Engineer: The surface this nanobody covers is a largely helical patch of aromatic and methionine side chains, bordered by charged ones. The target is a dATP/dGTP diphosphohydrolase N-terminal domain-containing protein.

The target sequence is: MSLVFAGSYSEITPDQYATPEASLEGRKVGKLPMNLVVEGFPRLKRELARMMQWAAEVKGYLPHDWKKMTVEQFKEAQHRHESKRLLDGPLDDESNLMHLVHEAFNAMAAAEVALTEEAGPR

The starting binder is: QLQLVESGGGLVQAGGSMRLSCAASGSISNDLMGWHRQAPGKQRELVAAIFLDSTNYDDSVKGRFTISRDNTKNTVYLQMNSLKVEDTAVYYCARNEGGFPSGKRYWGQGTQVTVSS

Predicted structure:
């Protein structure tokens, strides 16, 4: 997959993210610039893949195991990696991946789980 | 070194209830605990998880299953209500020491739950 930016960030203005109106059922209003997200983090995505491989092969986790874990545990893990990075240096001793990669995963996982919970019954 | 022993499985009729227990040999108060299940021919899947006061559930069991724990007994429970034939599986207790994925994962040996129609 080629790495392509959808032009400069300045080419996307707030007016391009128009909120759907109640009377606009069925219309596509304010297309989200998905390619900026999908293509924007090639190095991080590779490191996240290494972390997922390590989780499965070394730590015994199942594919997508994390998706039904809790927001609180991800935030706790994120804080723990931040502390280790500040105290001990940039690389996690067990995974040999950057603590920043672990922090990013945990932040993303927390957000994904929280968004999934909001989509369900209130 | 931490051991997890499940109990409480067995045969139950559809619509019935069952409570599983997972006794840990050491403290679980700061760990992510969970119940997974594996039906014949299927992959093991996370059913419910608990960390501190937070819980989460697979959509297929929400409203029917409740995970809880008693830190003074180092025990995690899964209350299963309104059981369906598709809930038939081996249920495994899982412990994640200190969180995913950095925490070491421990598994129990599993307990069979069979739901008959």

How do they meet?

Analyst: Structures and effects on binding alike are computed judgments about a predicted interface, not measurements. The binder's CDR3 loop lies against target residues including Ala55, Tyr61, Trp66 and Phe105, while its CDR2 loop runs along the target from Lys68 to Glu76. Each candidate is compared with the running best. Mutations are always in the binder, and the residues they touch are the target's.

Engineer: The first candidate has phenylalanine in place of Tyr57, a CDR2 residue that only grazes target Lys68. What happens?

Analyst: The calculation has no real preference, so the starting design stays. Phenylalanine is just as peripheral, which suggests the tyrosine hydroxyl does little at the interface.

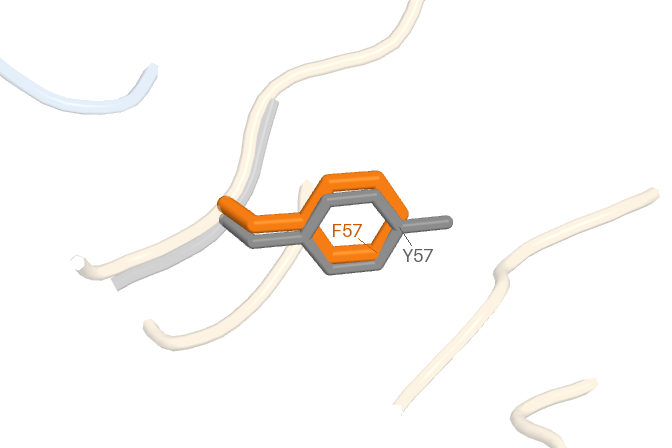
Phenylalanine in place of Tyr57, with the old side chain gray and the new one orange; target residues, blue in other close-ups, are too distant to draw. Here and below, any dashes link polar atoms that lie close in one sampled model; only those that persist from model to model count as bonds in the text.

Engineer: What about phenylalanine in place of Ser102? This CDR3 serine hydrogen-bonds to target His81 and, through its backbone, to Lys59.

Analyst: It comes out about even and is not kept. The ring rests against target Met51, Trp54, His81 and His102, and the binder shifts position. The new packing may simply offset the lost hydrogen bonds.

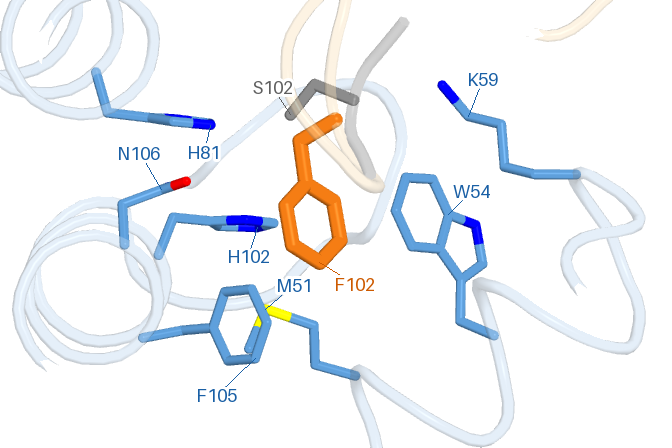
Phenylalanine in place of Ser102, near target Met51, Trp54, His81 and His102.

Engineer: And aspartate in place of Ser102, the same partner of Lys59 and His81?

Analyst: That is favored by the calculation and becomes the running best. Aspartate keeps both hydrogen bonds and adds a salt bridge to target Arg80. A small acid probably suits this spot because it pairs with a nearby positive charge without giving up serine's bonds.

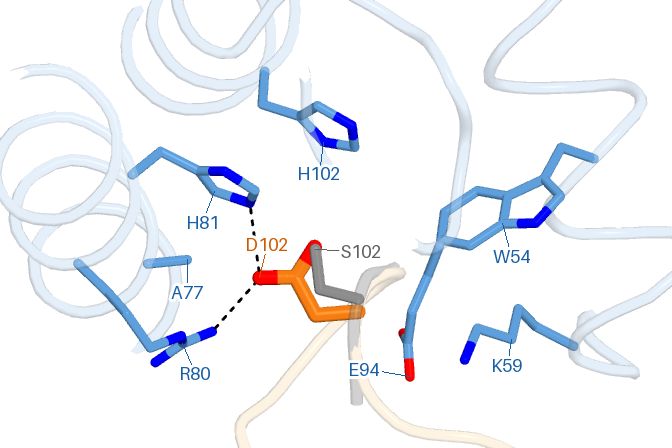
Aspartate in place of Ser102, with target Lys59, Arg80 and His81.

Engineer: In CDR2, Leu52 leans on target Glu72. How does asparagine in place of Leu52 fare?

Analyst: The calculation favors it, and it is carried forward. Asparagine still touches Glu72 and now hydrogen-bonds to it, while the backbone of binder Gly99 gains a bond to target Tyr61. An amide is plausibly a better neighbor for a carboxylate than a hydrocarbon is.

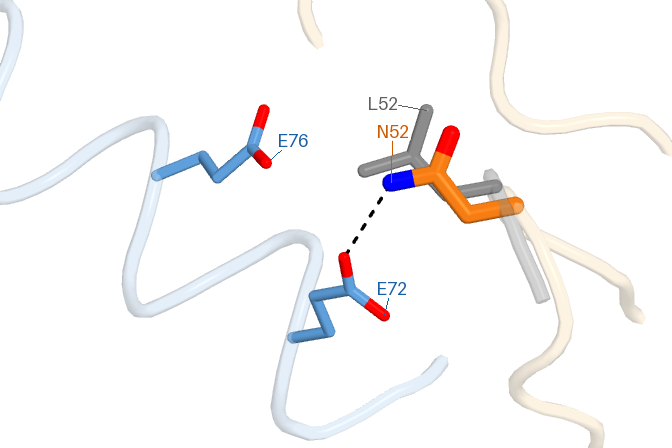
Asparagine in place of Leu52, beside target Glu72 and Glu76.

Engineer: Next come tyrosine in place of Phe100 and tryptophan in place of Arg105, both in CDR3. Phe100 sits among target Met52, Ala55, Tyr61, Trp66, Met69 and Phe105. Arg105 touches Gly60 and Tyr61, forms a salt bridge with Asp65 and shares a backbone hydrogen bond with Lys59.

Analyst: The pair is strongly favored, and both join the running best. Tyrosine retains the old ring's partners except Met52. Tryptophan gives up the salt bridge and backbone bond to lie against Tyr61 and Met69. Elsewhere, binder Leu46 and Asn56 gain hydrogen bonds while His36 and Ser54 lose theirs. Broader hydrophobic cover may explain the gain, but neither mutation can be credited alone.

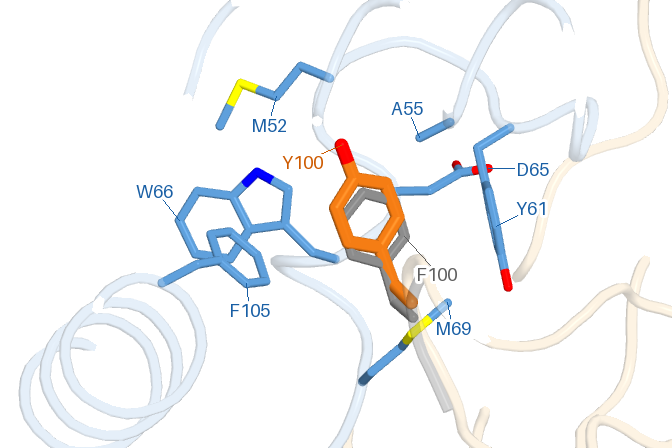
Tyrosine in place of Phe100, among target Ala55, Tyr61, Trp66, Met69 and Phe105.

Engineer: Suppose we have phenylalanine in place of Tyr100, in that hydrophobic pocket, and serine in place of Asp102, which engages target Lys59, Arg80 and His81.

Analyst: This candidate is disfavored and dropped. Phenylalanine regains Met52, but serine holds only the backbone bond to Lys59. Losing the salt bridge is a likely cause, given aspartate's earlier benefit on its own, though the tyrosine hydroxyl could also matter.

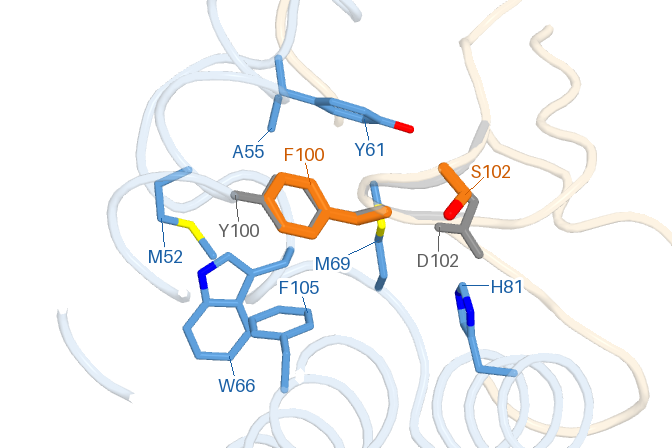
Phenylalanine in place of Tyr100 and serine in place of Asp102, with target Met52, Tyr61, Trp66 and His81.

Engineer: What of asparagine in place of Ala49, with methionine in place of Trp105? The CDR2 alanine skims target Lys68, Met69 and Thr70, and the tryptophan covers Tyr61 and Met69.

Analyst: The calculation strongly disfavors them. Asparagine bonds to the backbone of Lys68, while methionine reaches Tyr61 but not Met69. Losing the broad ring could be costly, as could fitting a larger polar group at position 49; the effects are not separated.

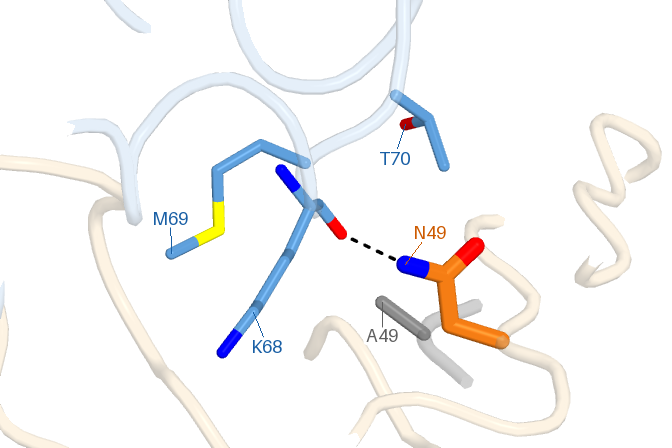
Asparagine in place of Ala49, alongside target Lys68, Met69 and Thr70.

Engineer: Another candidate has valine in place of Asn56 and histidine in place of Asp102. Asn56, in CDR2, bonds to the target backbone at Lys67 and Met69, and Asp102 pairs with Arg80.

Analyst: It is disfavored by a wide margin. Valine touches Lys68, Met69 and Thr70, but its side chain cannot hydrogen-bond. Histidine keeps the Lys59 bond and trades Arg80 and His81 for Trp54, Asp92, Glu94 and His102. The new contacts apparently do not make up for the polar pairings lost across the two sites.

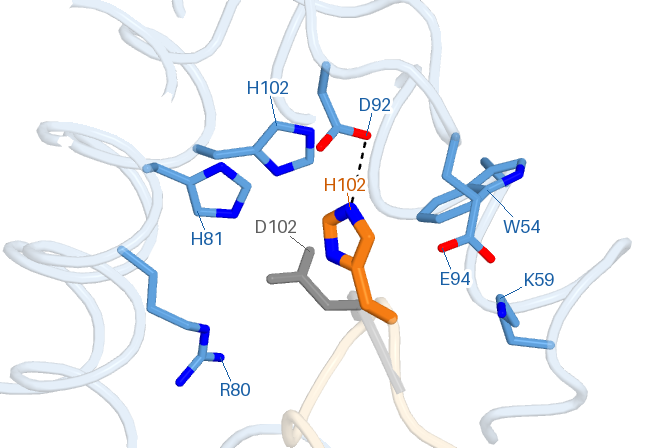
Histidine in place of Asp102, with target Trp54, Arg80, Asp92, Glu94 and His102.

Engineer: How about just alanine in place of Tyr100, whose ring meets target Ala55, Tyr61, Trp66, Met69 and Phe105?

Analyst: That is heavily disfavored. Alanine touches Tyr61 and Met69 and makes a backbone bond to Tyr61, but falls short of the others. As the only mutation, it gives good reason to think this pocket needs filling.

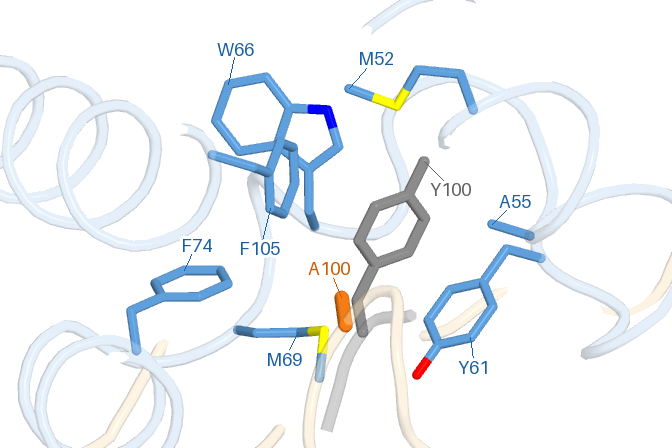
Alanine in place of Tyr100, with target Ala55, Tyr61, Trp66, Met69 and Phe105.

Engineer: Then take phenylalanine in place of Tyr100 in the pocket, with serine in place of Trp105, the ring over target Tyr61 and Met69.

Analyst: The calculation disfavors this one sharply. Phenylalanine keeps the pocket contacts and adds Met52, Phe74 and a backbone bond to Gln73. Serine bonds to the Lys59 backbone but loses tryptophan's packing. With the pocket still occupied, I suspect position 105, though the pair cannot prove it.

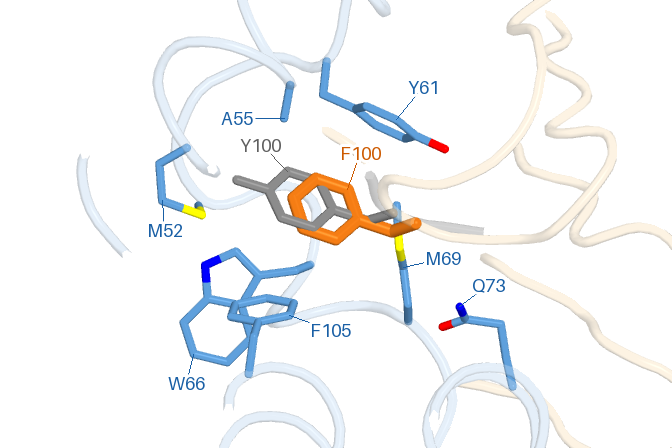
Phenylalanine in place of Tyr100, amid target Met52, Tyr61, Trp66, Gln73 and Phe105.

Engineer: What follows from glutamine in place of Thr55 and glycine in place of Tyr100? The CDR2 threonine hardly reaches target Thr70 and Glu117, whereas the tyrosine fills the pocket.

Analyst: Together they are strongly disfavored. Glutamine stays as marginal as threonine, and glycine offers only a backbone bond to Tyr61. The emptied pocket is the likelier cause, in line with the alanine result.

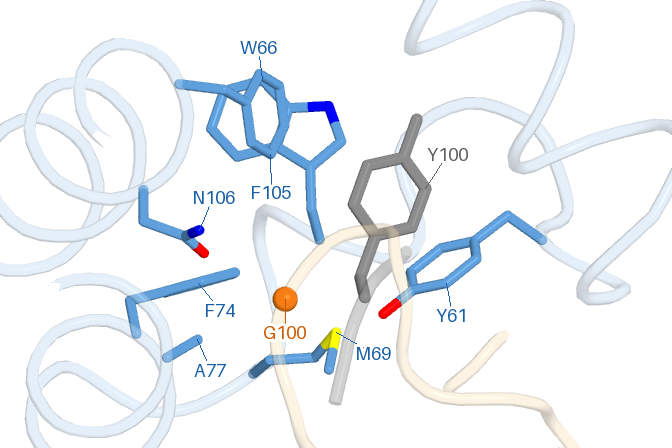
Glycine in place of Tyr100, with target Tyr61, Trp66, Met69 and Phe105.

Engineer: In CDR1, Leu32 rests on target Met69 and Gln73. What does asparagine in place of Leu32 do?

Analyst: It leaves the candidate greatly disfavored. The binder settles differently, with asparagine against Tyr61 and bonded to the Lys59 backbone, and framework Leu46 loses its hold on target Lys68. Leucine's nonpolar contact may help seat the whole binder.

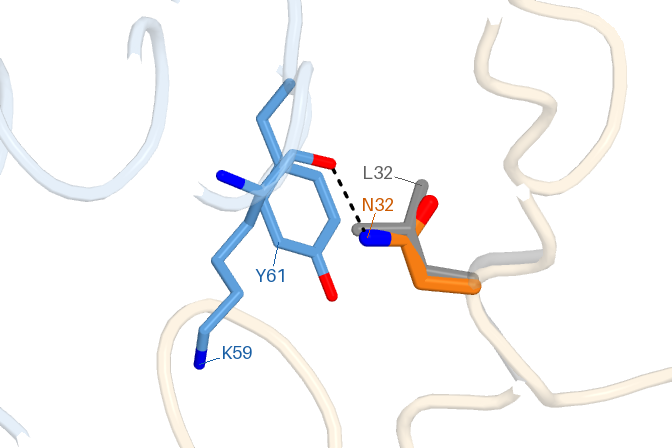
Asparagine in place of Leu32, near target Lys59 and Tyr61, with the old binder laid onto the new pose.

Engineer: Consider histidine in place of Asn52 and glutamine in place of Asp58, both in CDR2. In the running best, Asn52 now only brushes target Glu72, and Asp58 forms a salt bridge with Lys68.

Analyst: The calculation heavily disfavors the combination. The binder moves, histidine lands against Lys68, and glutamine finds no lasting partner. Removing the charge pair may loosen CDR2, but the histidine could also drive the move.

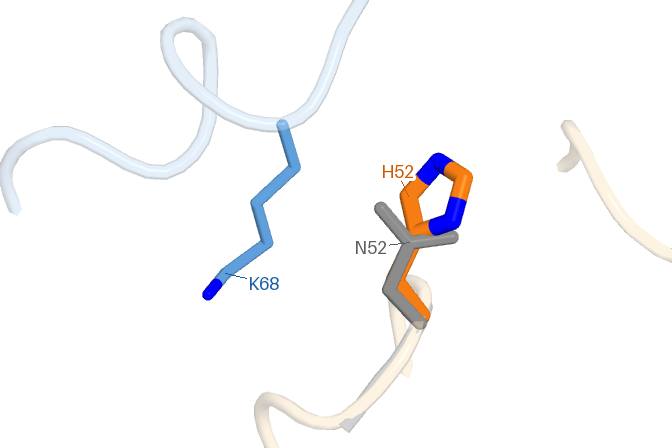
Histidine in place of Asn52, near target Lys68, with the old binder superimposed on the new pose.

Engineer: And histidine in place of Phe51, with isoleucine in place of Asp58? Phe51, also in CDR2, lies along target Glu72, Gln73 and Glu76, and Asp58 has its bridge to Lys68.

Analyst: That is disfavored, though less severely. Histidine hydrogen-bonds to Gln73 and Glu76, while isoleucine touches Lys68 with no charge to offer. The lost salt bridge is again a plausible cost, and again not isolated.

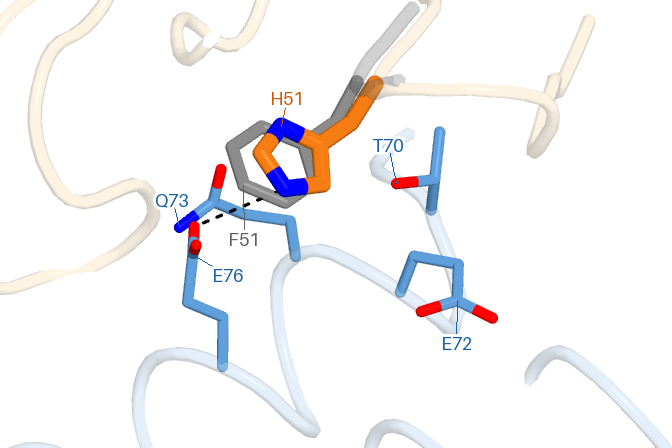
Histidine in place of Phe51, beside target Glu72, Gln73 and Glu76.

Engineer: Back in CDR3, what about threonine in place of Lys104, which lies against target Lys59?

Analyst: The calculation is essentially indifferent, so the running best stands. Threonine makes only glancing contact with Lys59 and Tyr61, suggesting that the lysine's packing contributes little.

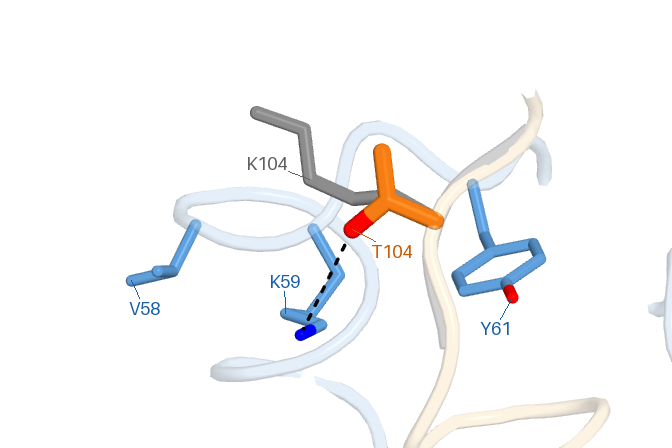
Threonine in place of Lys104, near target Val58, Lys59 and Tyr61.

Engineer: Asn96 in CDR3 hydrogen-bonds to target Tyr61. How is isoleucine in place of Asn96 judged?

Analyst: It is strongly disfavored. Isoleucine contacts Tyr61 and Met69 without that bond, and binder Pro101 loses a backbone contact with target Lys59. That second loss also accompanies the neutral threonine mutation, so asparagine's own bond, or its shape, seems more important.

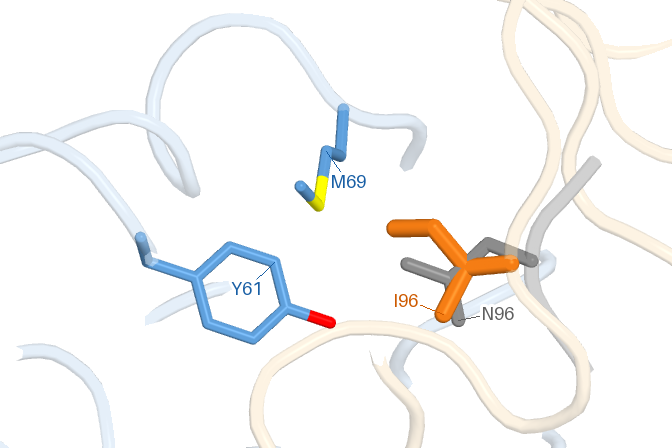
Isoleucine in place of Asn96, with target Tyr61 and Met69.

Engineer: What about serine in place of Asn56 and valine in place of Tyr100? The asparagine bonds to the target backbone at Lys67 and Met69, and the tyrosine reaches across the pocket to Ala55 and Phe105.

Analyst: By a large margin, the calculation disfavors them. Serine still bonds to the target backbone, at Lys68 and Met69. Valine touches Tyr61, Trp66 and Met69 but misses Ala55 and Phe105. An underfilled pocket fits the other small residues at position 100, although serine may share the blame.

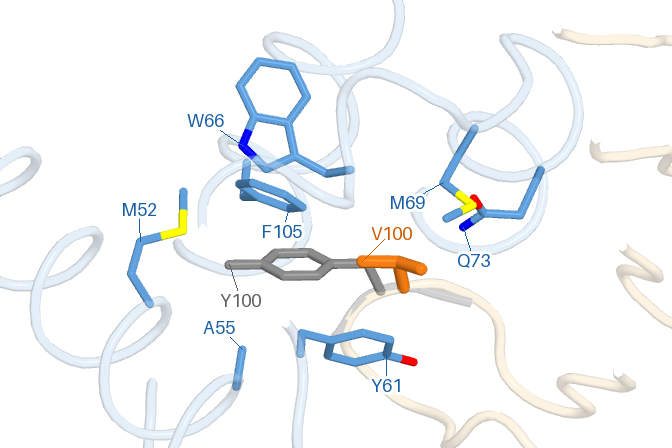
Valine in place of Tyr100, among target Ala55, Tyr61, Trp66, Met69 and Phe105.

Engineer: Which design is best overall?

Analyst: The one with asparagine in place of Leu52, tyrosine in place of Phe100, aspartate in place of Ser102 and tryptophan in place of Arg105. It is strongly favored over the start, and its interface is predicted with confidence.

Its sequence is: QLQLVESGGGLVQAGGSMRLSCAASGSISNDLMGWHRQAPGKQRELVAAIFNDSTNYDDSVKGRFTISRDNTKNTVYLQMNSLKVEDTAVYYCARNEGGYPDGKWYWGQGTQVTVSS

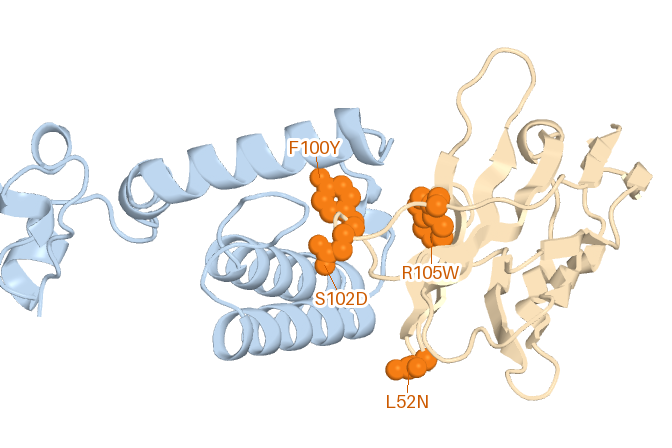
The final complex, with the target pale blue, the binder pale orange and the side chains that differ from the start as orange spheres.

Engineer: So what does this target want from a binder?

Analyst: The predictions favor a large aromatic at binder position 100, filling the pocket formed by target Ala55, Tyr61, Trp66, Met69 and Phe105; whether tyrosine beats phenylalanine is unresolved. Around it, they favor aspartate at 102 for target Arg80 and His81, asparagine at 96 for Tyr61, and leucine at 32 for Met69 and Gln73. Asparagine is preferred to leucine at 52, though its bond to Glu72 does not persist.

On the weaker evidence of paired mutations, they also favor tryptophan at 105 over target Tyr61 and Met69, asparagine at 56 along the target backbone, and aspartate at 58 opposite Lys68. Binder positions 57 and 104 tolerate the mutations tried.

The predictions argue against shrinking residue 100, putting a polar amide at 32, or trading the hydrogen bond at 96 for nonpolar bulk. Several disfavored candidates gain new contacts, so added contacts alone are a poor guide to predicted binding.